User: This nanobody is designed against a nucleoside deaminase from Bradyrhizobium.

Target: MSRSEADVQDLRMMERCLELARQGVKQGELPFGVVIASRGQVIAEATNRVSSECDVTRHAELAALSEAQKILRRKRLPHCTLYSIVEPCPMCSFPAREARIGRVVFAISSPVMGGFSKWDESWSQLFGQRPRKLSGFLPGYAEGGATWFAIWVLIDR

Starting binder: QVQLQESGGGLVQAGGSLRLSCAASGITIRDNTMAWYRQTPGKQRERIAIIYTYGGTNYVDSVKGRFTISRDDAKNTMYLQMNSLIPEDTAVYYCNLIKIEDEERTDFWGRGTQVTVSS

Predicted starting complex, target first:
């Protein structure tokens, strides 16, 4: 796949993450949406369910990972890309690595609590790549600003 | 060719029940994940229930406790038991089958069956 084809797919999948985040907010959740894709197709997607299930482990990333494994009937997902607006936290980045997710893409870094920025581990293996940050996906987002506010502004449009 | 045929829709009073069926031909349901979707005019199709190959299920909150997805592998048929129906359940209901082949996803769809819940 050429670089321009990868850019188009990443942008399209990230736009889907925004749509999911909008749905989550309407349901009283934090604005997180996650897409897991393989071969240019969505395999699984999820929103945060922390508030509705009263369970801090119900992050969108974990739900999407679990569904992707069930749909593909595989524990390892080396051909899958995980898309999230915000960099996955350590609770979610660890299972992504355990599942051997081949690629992670996000638009907003979380330098203090990010699972790849702060909690990077020497799991960089032959089967995984360092995450891609989609620079410029969120025009008008000031670097270092409040992540929740930036996502909330985009969703409100 | 793969075909999915929904049946069991119709008009029902609020509080009533319906059982939808999805008969599959040209493919064995045992090896494939299946789901029910519904759609009201002007809205996107919404997945409301899913049953995985291992038998696990999941539901959207709006139908939890009222709807039950199941399958009969011998009859090659999936079901949706719909209890305690409310007018908001009025929609076209679609059967979906997800085939995975070499990590490539192919979706098959039925033509849909109308469910109308009167107040």
């Amino acid at each position: 796949m050429s670089r321009s084809e990868a850019d188009v797919q990443d942008l399209r999948m990230m736009e889907r993450c925004l749509e999911l985040a909008r749905q989550g907010v309407k349901q009283g959740e934090l604005p997180f949406g996650v897409v897991i894709a393989s071969r240019g197709q969505v395999i699984a997607e999820a929103t945060n369910r922390v508030s509705s299930e009263c369970d801090v482990t119900r992050h969108a990333e974990l739900a999407a990972l679990s569904e992707a494994q069930k749909i593909l009937r595989r524990k390892r997902l080396p051909h899958c890309t995980l898309y999230s607006i915000v960099e996955p936290c350590p609770m979610c980045s660890f299972p992504a690595r355990e599942a051997r997710i081949g690629r992670v893409v996000f638009a907003i870094s979380s330098p203090v609590m990010g699972g790849f920025s702060k909690w990077d581990e020497s799991w960089s293996q032959l089967f995984g790549q360092r995450p891609r940050k989609l620079s410029g996906f969120l025009p008008g987002y000031a670097e270092g600003g409040a992540t929740w506010f930036a996502i909330w502004v985009l969703i409100d449009r | 060719q793969v075909q999915l045929q929904e049946s069991g829709g119709g008009l029902v009073q609020a509080g009533g029940s319906l059982r939808l069926s999805c008969a599959a031909s040209g493919i064995t349901i045992r090896d494939n994940t299946m789901a029910w979707y519904r759609q009201t005019p002007g809205k996107q199709r919404e997945r409301i229930a899913i049953i995985y190959t291992y038998g696990g299920t999941n539901y959207v909150d709006s139908v939890k406790g009222r709807f039950t997805i199941s399958r009969d592998d011998a009859k090659n048929t999936m079901y949706l038991q719909m209890n305690s129906l409310i007018p908001e359940d009025t929609a076209v209901y679609y059967c979906n089958l997800i085939k995975i082949e070499d990590e490539e996803r192919t979706d098959f769809w039925g033509r849909g069956t109308q469910v109308t819940v009167s107040s």

How does it sit?

Expert: All structures and outcomes here are computed predictions, not measurements. Numbering runs sequentially along each chain. The binder's Tyr52, in CDR2, and Ile100, in CDR3, rest on a target helix bearing Glu67, Lys70, Ile71 and Leu72. CDR3 also reaches the target's Gln41–Ile43 strand and nearby loops. The binder's framework adds two salt bridges, Arg47 to target Glu67 and Asp61 to target Arg49.

User: The binder's Tyr52 hydrogen-bonds to target Glu67 and lies against Glu67, Lys70 and Ile71, while its Tyr54 leans on Lys70. Can you tell me whether phenylalanine in place of both damages the interface?

Expert: Yes, predicted binding suffers badly, with no reliable pose. Both rings lose their hydroxyls, but this mutant cannot show which loss matters.

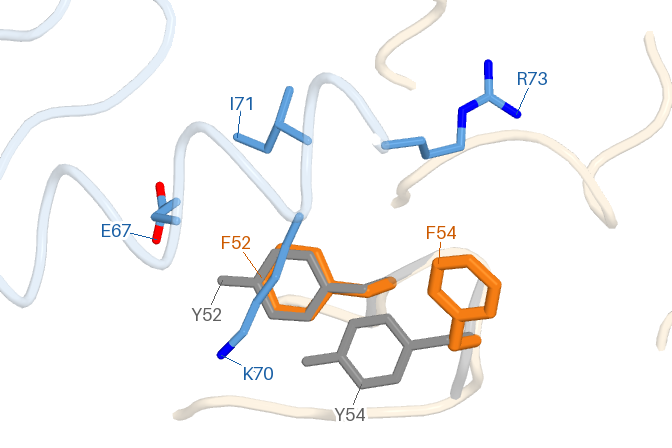
Phenylalanines 52 and 54 overlaid on the earlier pose near Glu67, Lys70 and Ile71, with old side chains gray, new ones orange and target residues blue. Here and below, any dashes link polar atoms that lie close in one sampled model; the text goes by what most predictions agree on, which may be fewer bonds.

User: In CDR3, Glu103 salt-bridges to target Arg74 and touches His79. Would aspartate there, with arginine in place of Tyr52, disrupt binding?

Expert: Yes, modelled binding is severely disrupted, and the placement becomes uncertain. Aspartate shortens the acid's reach and arginine brings positive charge near target Lys70; either could be responsible.

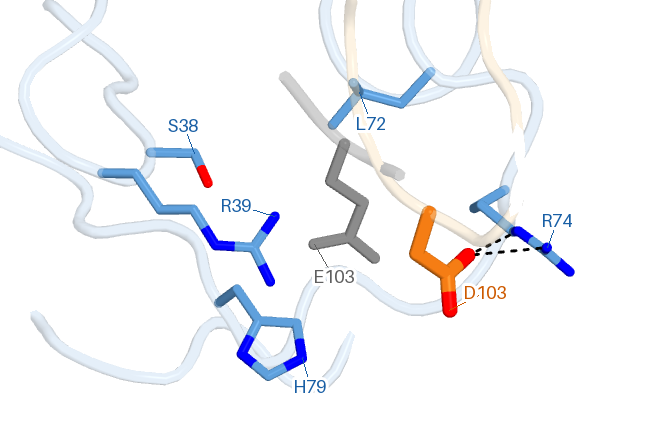
Aspartate in place of Glu103, with target Arg74 and His79.

User: Thr53, in CDR2, rests against target Arg73. Would isoleucine there, with leucine in place of Tyr52, be an affinity-maturing change?

Expert: No, predicted affinity erodes sharply, leaving no trustworthy pose. Leucine may cover the helix less well than a flat ring, or isoleucine may crowd Arg73.

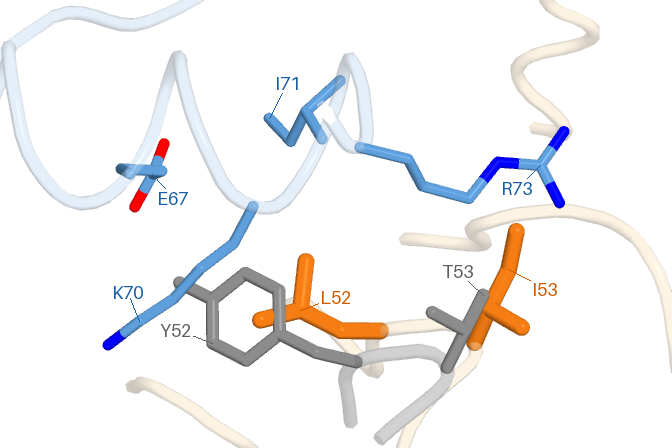
Leucine 52 and isoleucine 53, with target Glu67, Lys70, Ile71 and Arg73.

User: Ile98, in CDR3, only grazes target Ile71. Does arginine in its place reduce binding?

Expert: Yes, predicted binding drops steeply, and no dependable complex emerges. This lone substitution suggests that a long, charged side chain fits poorly beside hydrophobic Ile71.

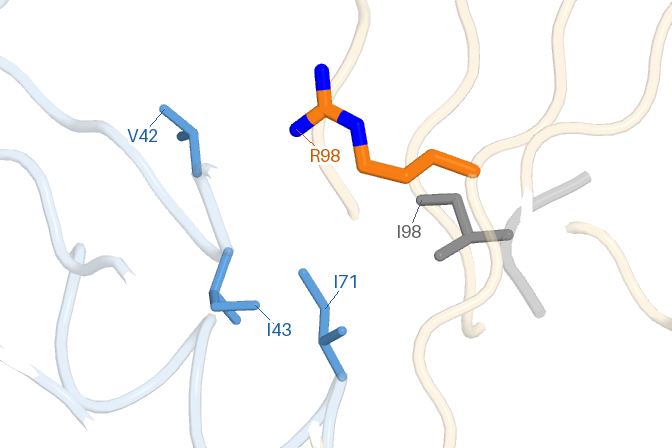
Arginine in place of Ile98, with target Val42, Ile43 and Ile71.

User: Back at the helix and Arg73, does phenylalanine in place of Tyr52, with leucine in place of Thr53, damage the interface?

Expert: Yes, binding likely suffers greatly, and the pose is unresolved. Both mutants with a larger hydrophobe at 53 fare poorly, but both also change 52, so the cause stays open.

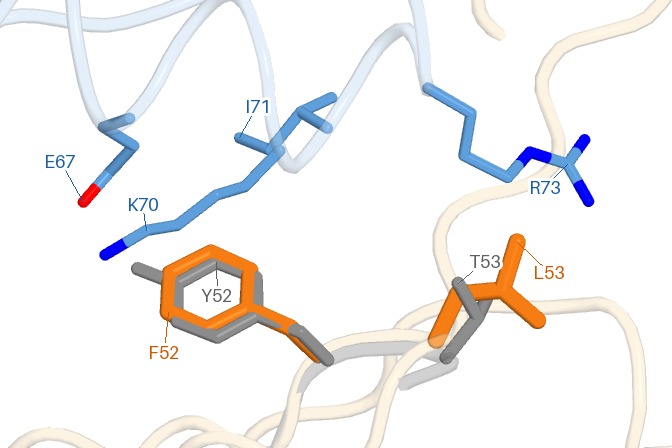
Phenylalanine 52 and leucine 53 overlaid on the earlier pose near target Glu67, Lys70, Ile71 and Arg73.

User: Would serine in place of Thr53 and glutamate in place of Tyr54, which touch target Arg73 and Lys70 respectively, disrupt binding?

Expert: No, they enhance predicted binding, making this the best design so far. Ser53 brushes Lys70 and Arg73, and Glu54 just reaches Lys70. These lighter contacts don't explain the gain, though an acid may suit such positively charged surroundings.

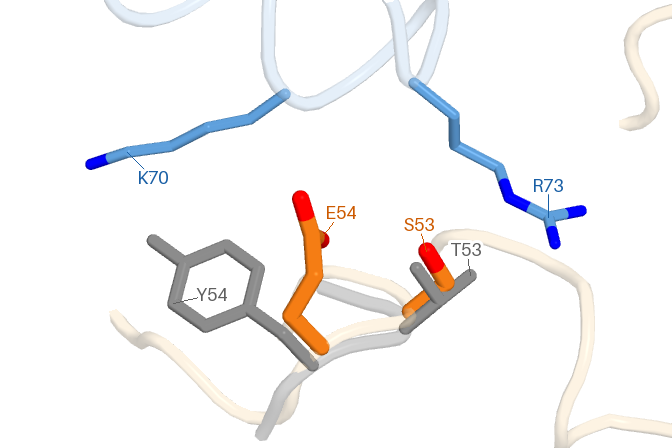
Serine 53 and glutamate 54, with target Lys70 and Arg73.

User: On that design, Ile100 sits against target Ile71 and Leu72, and Ile98 skims Ile71. Would leucine in place of Ile100, with valine in place of Ile98, mature affinity?

Expert: No, computed affinity erodes markedly. Val98 still skims Ile71, but Leu100 leaves it and contacts Leu72 and Arg73. Losing that cover on Ile71 may be the cost, though valine could contribute.

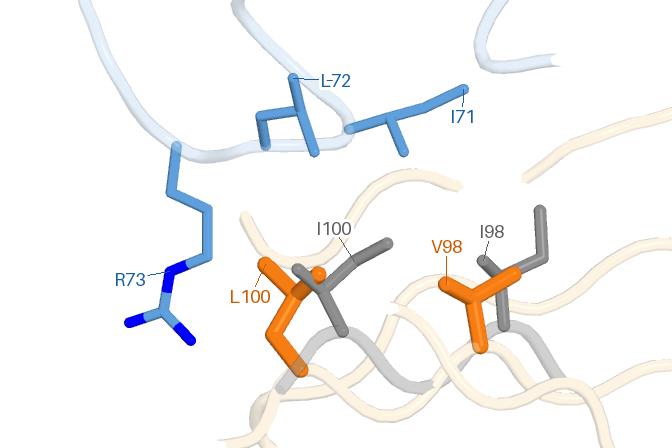
Valine 98 and leucine 100, with target Ile71, Leu72 and Arg73.

User: Thr33, in CDR1, lightly touches target Lys70 and Ile71. Does serine there, with aspartate in place of the neighboring Tyr52, reduce binding?

Expert: Yes, the predicted loss is large, with no credible pose. Both side chains shrink beside Ile71, and aspartate may also repel target Glu67.

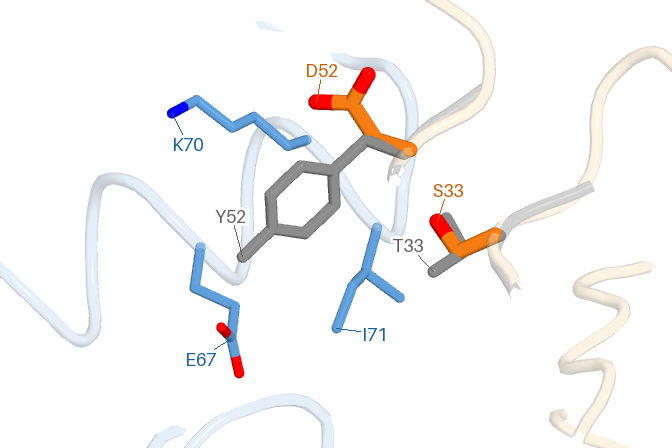
Serine 33 and aspartate 52 overlaid on the earlier pose near target Glu67, Lys70 and Ile71.

User: Tyr52 and Ile100 both contact target Ile71. Can you tell me whether arginine in place of Tyr52, with tyrosine in place of Ile100, damages the interface?

Expert: Yes, binding likely suffers heavily, and the binder has no clear placement. Adding charge on one side of Ile71 and bulk on the other could spoil the fit.

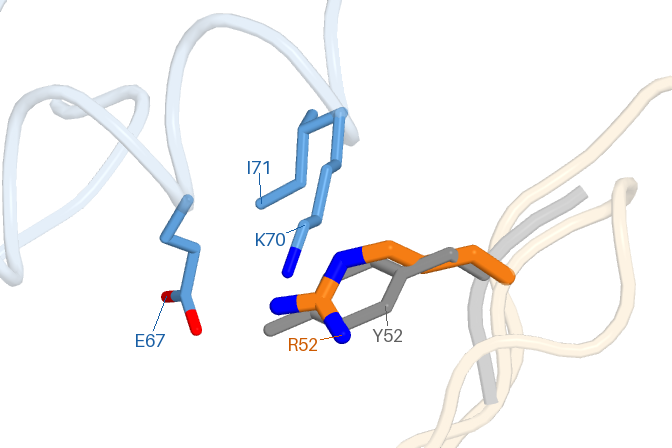
Arginine 52 overlaid on the earlier pose near target Glu67, Lys70 and Ile71.

User: At those same helix contacts, would arginine in place of Tyr52, with methionine in place of Ile100, disrupt binding?

Expert: Yes, predicted binding is badly disrupted, again without a settled pose. Arginine is common to three poor mutants, which makes it suspect, though none of them isolates it.

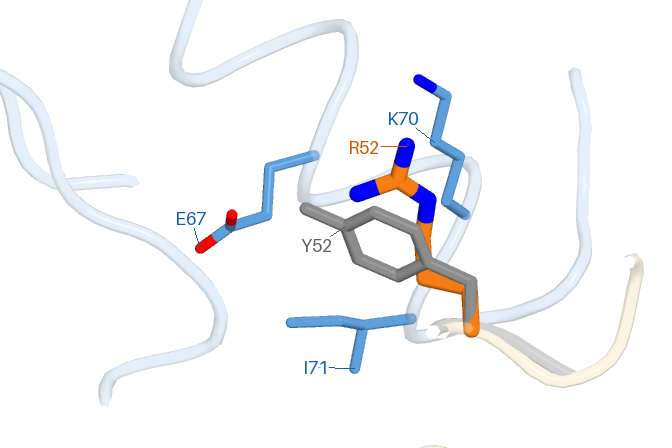
Arginine in place of Tyr52, superimposed on the earlier pose beside target Glu67, Lys70 and Ile71.

User: In the best design so far, Glu103 salt-bridges to target Arg74 and hydrogen-bonds to His79, while Tyr52 hydrogen-bonds to Glu67. Would tryptophan in place of Glu103, with phenylalanine in place of Tyr52, mature affinity?

Expert: Yes, predicted affinity improves, and both substitutions carry forward. Phe52 keeps the helix packing without the hydrogen bond. Trp103 makes a backbone hydrogen bond with target Ser38 and nestles among Arg39, Leu72, Arg74, Leu77, Pro78, His79 and Cys80. The binder's Asp31 also gains packing and a salt bridge with Arg73. Filling that pocket plausibly drives the gain, especially as the earlier Phe52 mutants fare poorly, but neither substitution is tested alone.

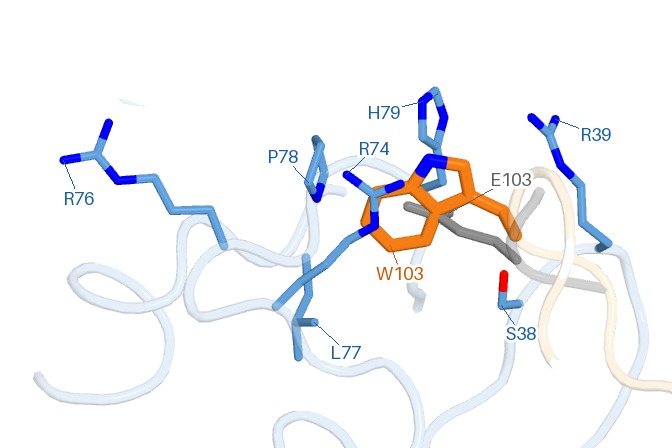
Tryptophan in place of Glu103, with target Ser38, Arg39, Arg74, Leu77, Pro78 and His79.

User: Asp31, in CDR1, now has that packing and salt bridge, plus a backbone hydrogen bond, with target Arg73. Does proline in its place reduce binding?

Expert: No, it increases predicted binding, and this becomes the best design so far. Pro31 merely grazes Arg73, so contacts don't account for the result. Proline may stiffen the loop in a useful shape.

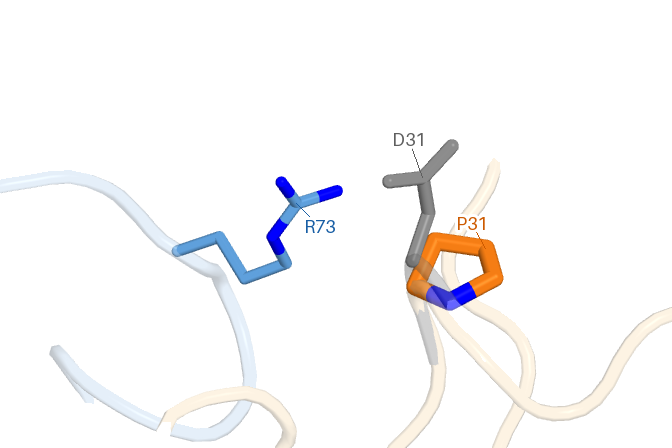
Proline in place of Asp31, with target Arg73.

User: The binder's Arg105 makes backbone hydrogen bonds with target Gln41, Val42 and Ile43, and rests on Ile43. Does leucine there, with glutamate in place of Phe52 on the helix, damage the interface?

Expert: Yes, binding likely suffers severely, with no convincing pose. Leucine's side chain cannot hydrogen-bond to the strand, and glutamate puts an acid near Glu67; either might suffice.

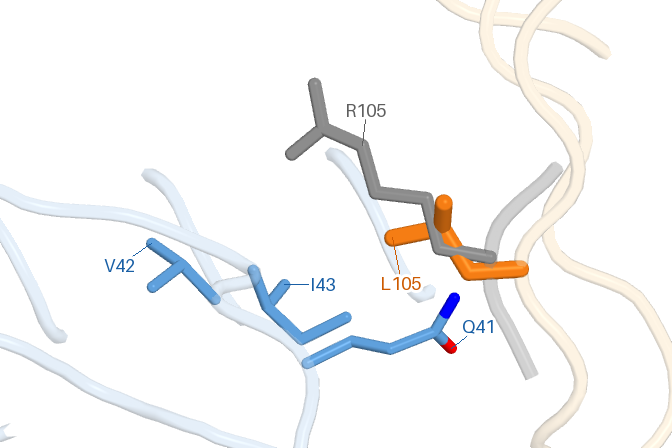
Leucine 105 overlaid on the earlier pose near target Gln41, Val42 and Ile43.

User: Ile50, in CDR2, brushes target Glu67 and Ile71. Would leucine there, with arginine in place of the pocket-filling Trp103, disrupt binding?

Expert: Yes, expected binding falls drastically, and the pose is uncertain. Arginine would put positive charge between target Arg39 and Arg74, a likely problem, though leucine's share is unknown.

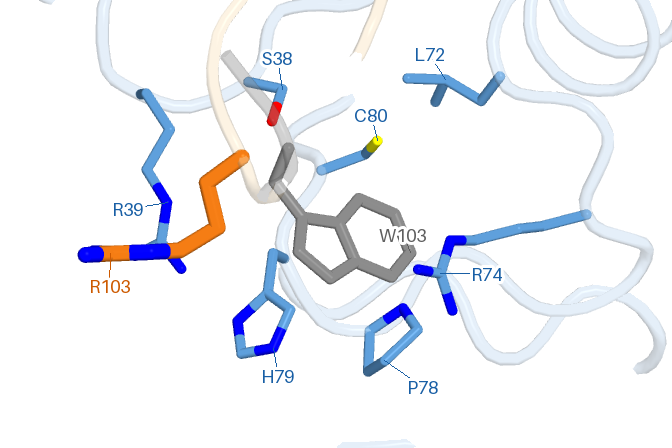
Arginine 103 overlaid on the earlier pose near target Arg39, Leu72, Arg74 and His79.

User: Pro31 grazes target Arg73, and Phe52 covers Glu67, Lys70 and Ile71. Would aspartate in place of Pro31, with arginine in place of Phe52, mature affinity?

Expert: No, predicted affinity erodes greatly, with no reliable placement. Restoring Asp31 alone would recreate the previous best design, so the collapse points to Arg52, probably through losing the ring and adding charge near Lys70.

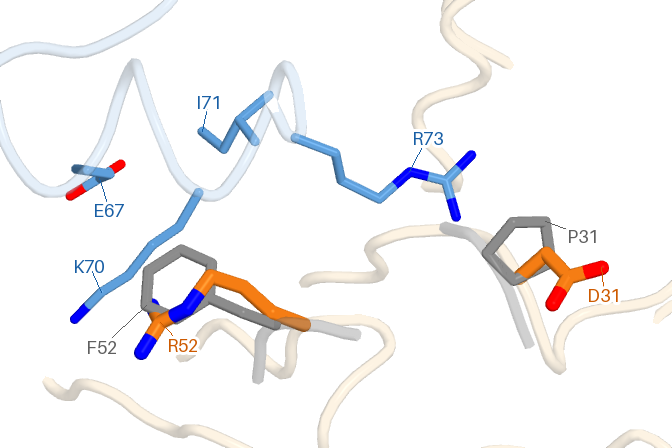
Aspartate 31 and arginine 52, with target Glu67, Lys70, Ile71 and Arg73.

User: Ser53 has only faint contact with target Arg73. Does threonine in its place reduce binding?

Expert: No, predicted binding holds about level, and Ser53 stays. Threonine touches Arg73 just as lightly. That hints that Glu54 supplies their earlier joint gain, although the background has since changed.

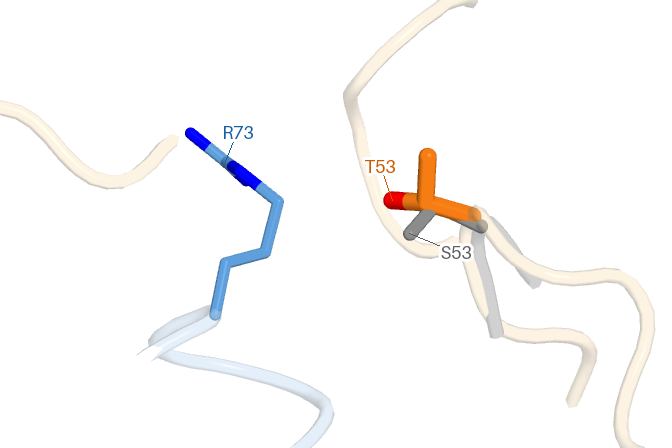
Threonine in place of Ser53, with target Arg73.

User: Which design is best overall, and what does this target want?

Expert: The design with Pro31, Ser53, Glu54, Phe52 and Trp103 has a confidently modelled interface and far better predicted binding than the start.

Final binder: QVQLQESGGGLVQAGGSLRLSCAASGITIRPNTMAWYRQTPGKQRERIAIIFSEGGTNYVDSVKGRFTISRDDAKNTMYLQMNSLIPEDTAVYYCNLIKIEDWERTDFWGRGTQVTVSS

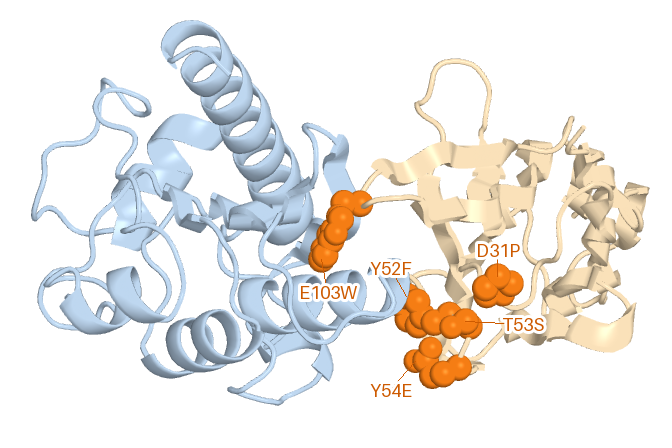
The final complex, with the target pale blue, the binder pale orange and side chains that differ from the start as orange spheres.

The predictions favor an aromatic ring at binder position 52, with Ile98 and Ile100 alongside, covering the target helix around Ile71. They favor tryptophan at 103, in the pocket lined by target Leu72 and Arg74 through Cys80. Near target Lys70 and Arg73, they favor proline at 31, serine or threonine at 53, and glutamate at 54. The best design also retains Arg105 against the target strand, and the framework salt bridges from Arg47 and Asp61, which no mutant tests.

The predictions argue most clearly against arginine at 52 or 98. Other non-aromatic residues at 52, larger hydrophobes at 53, replacements for Ile100 or Arg105, and arginine or aspartate at 103 also look unfavorable, but only in paired substitutions, so those warnings are less certain.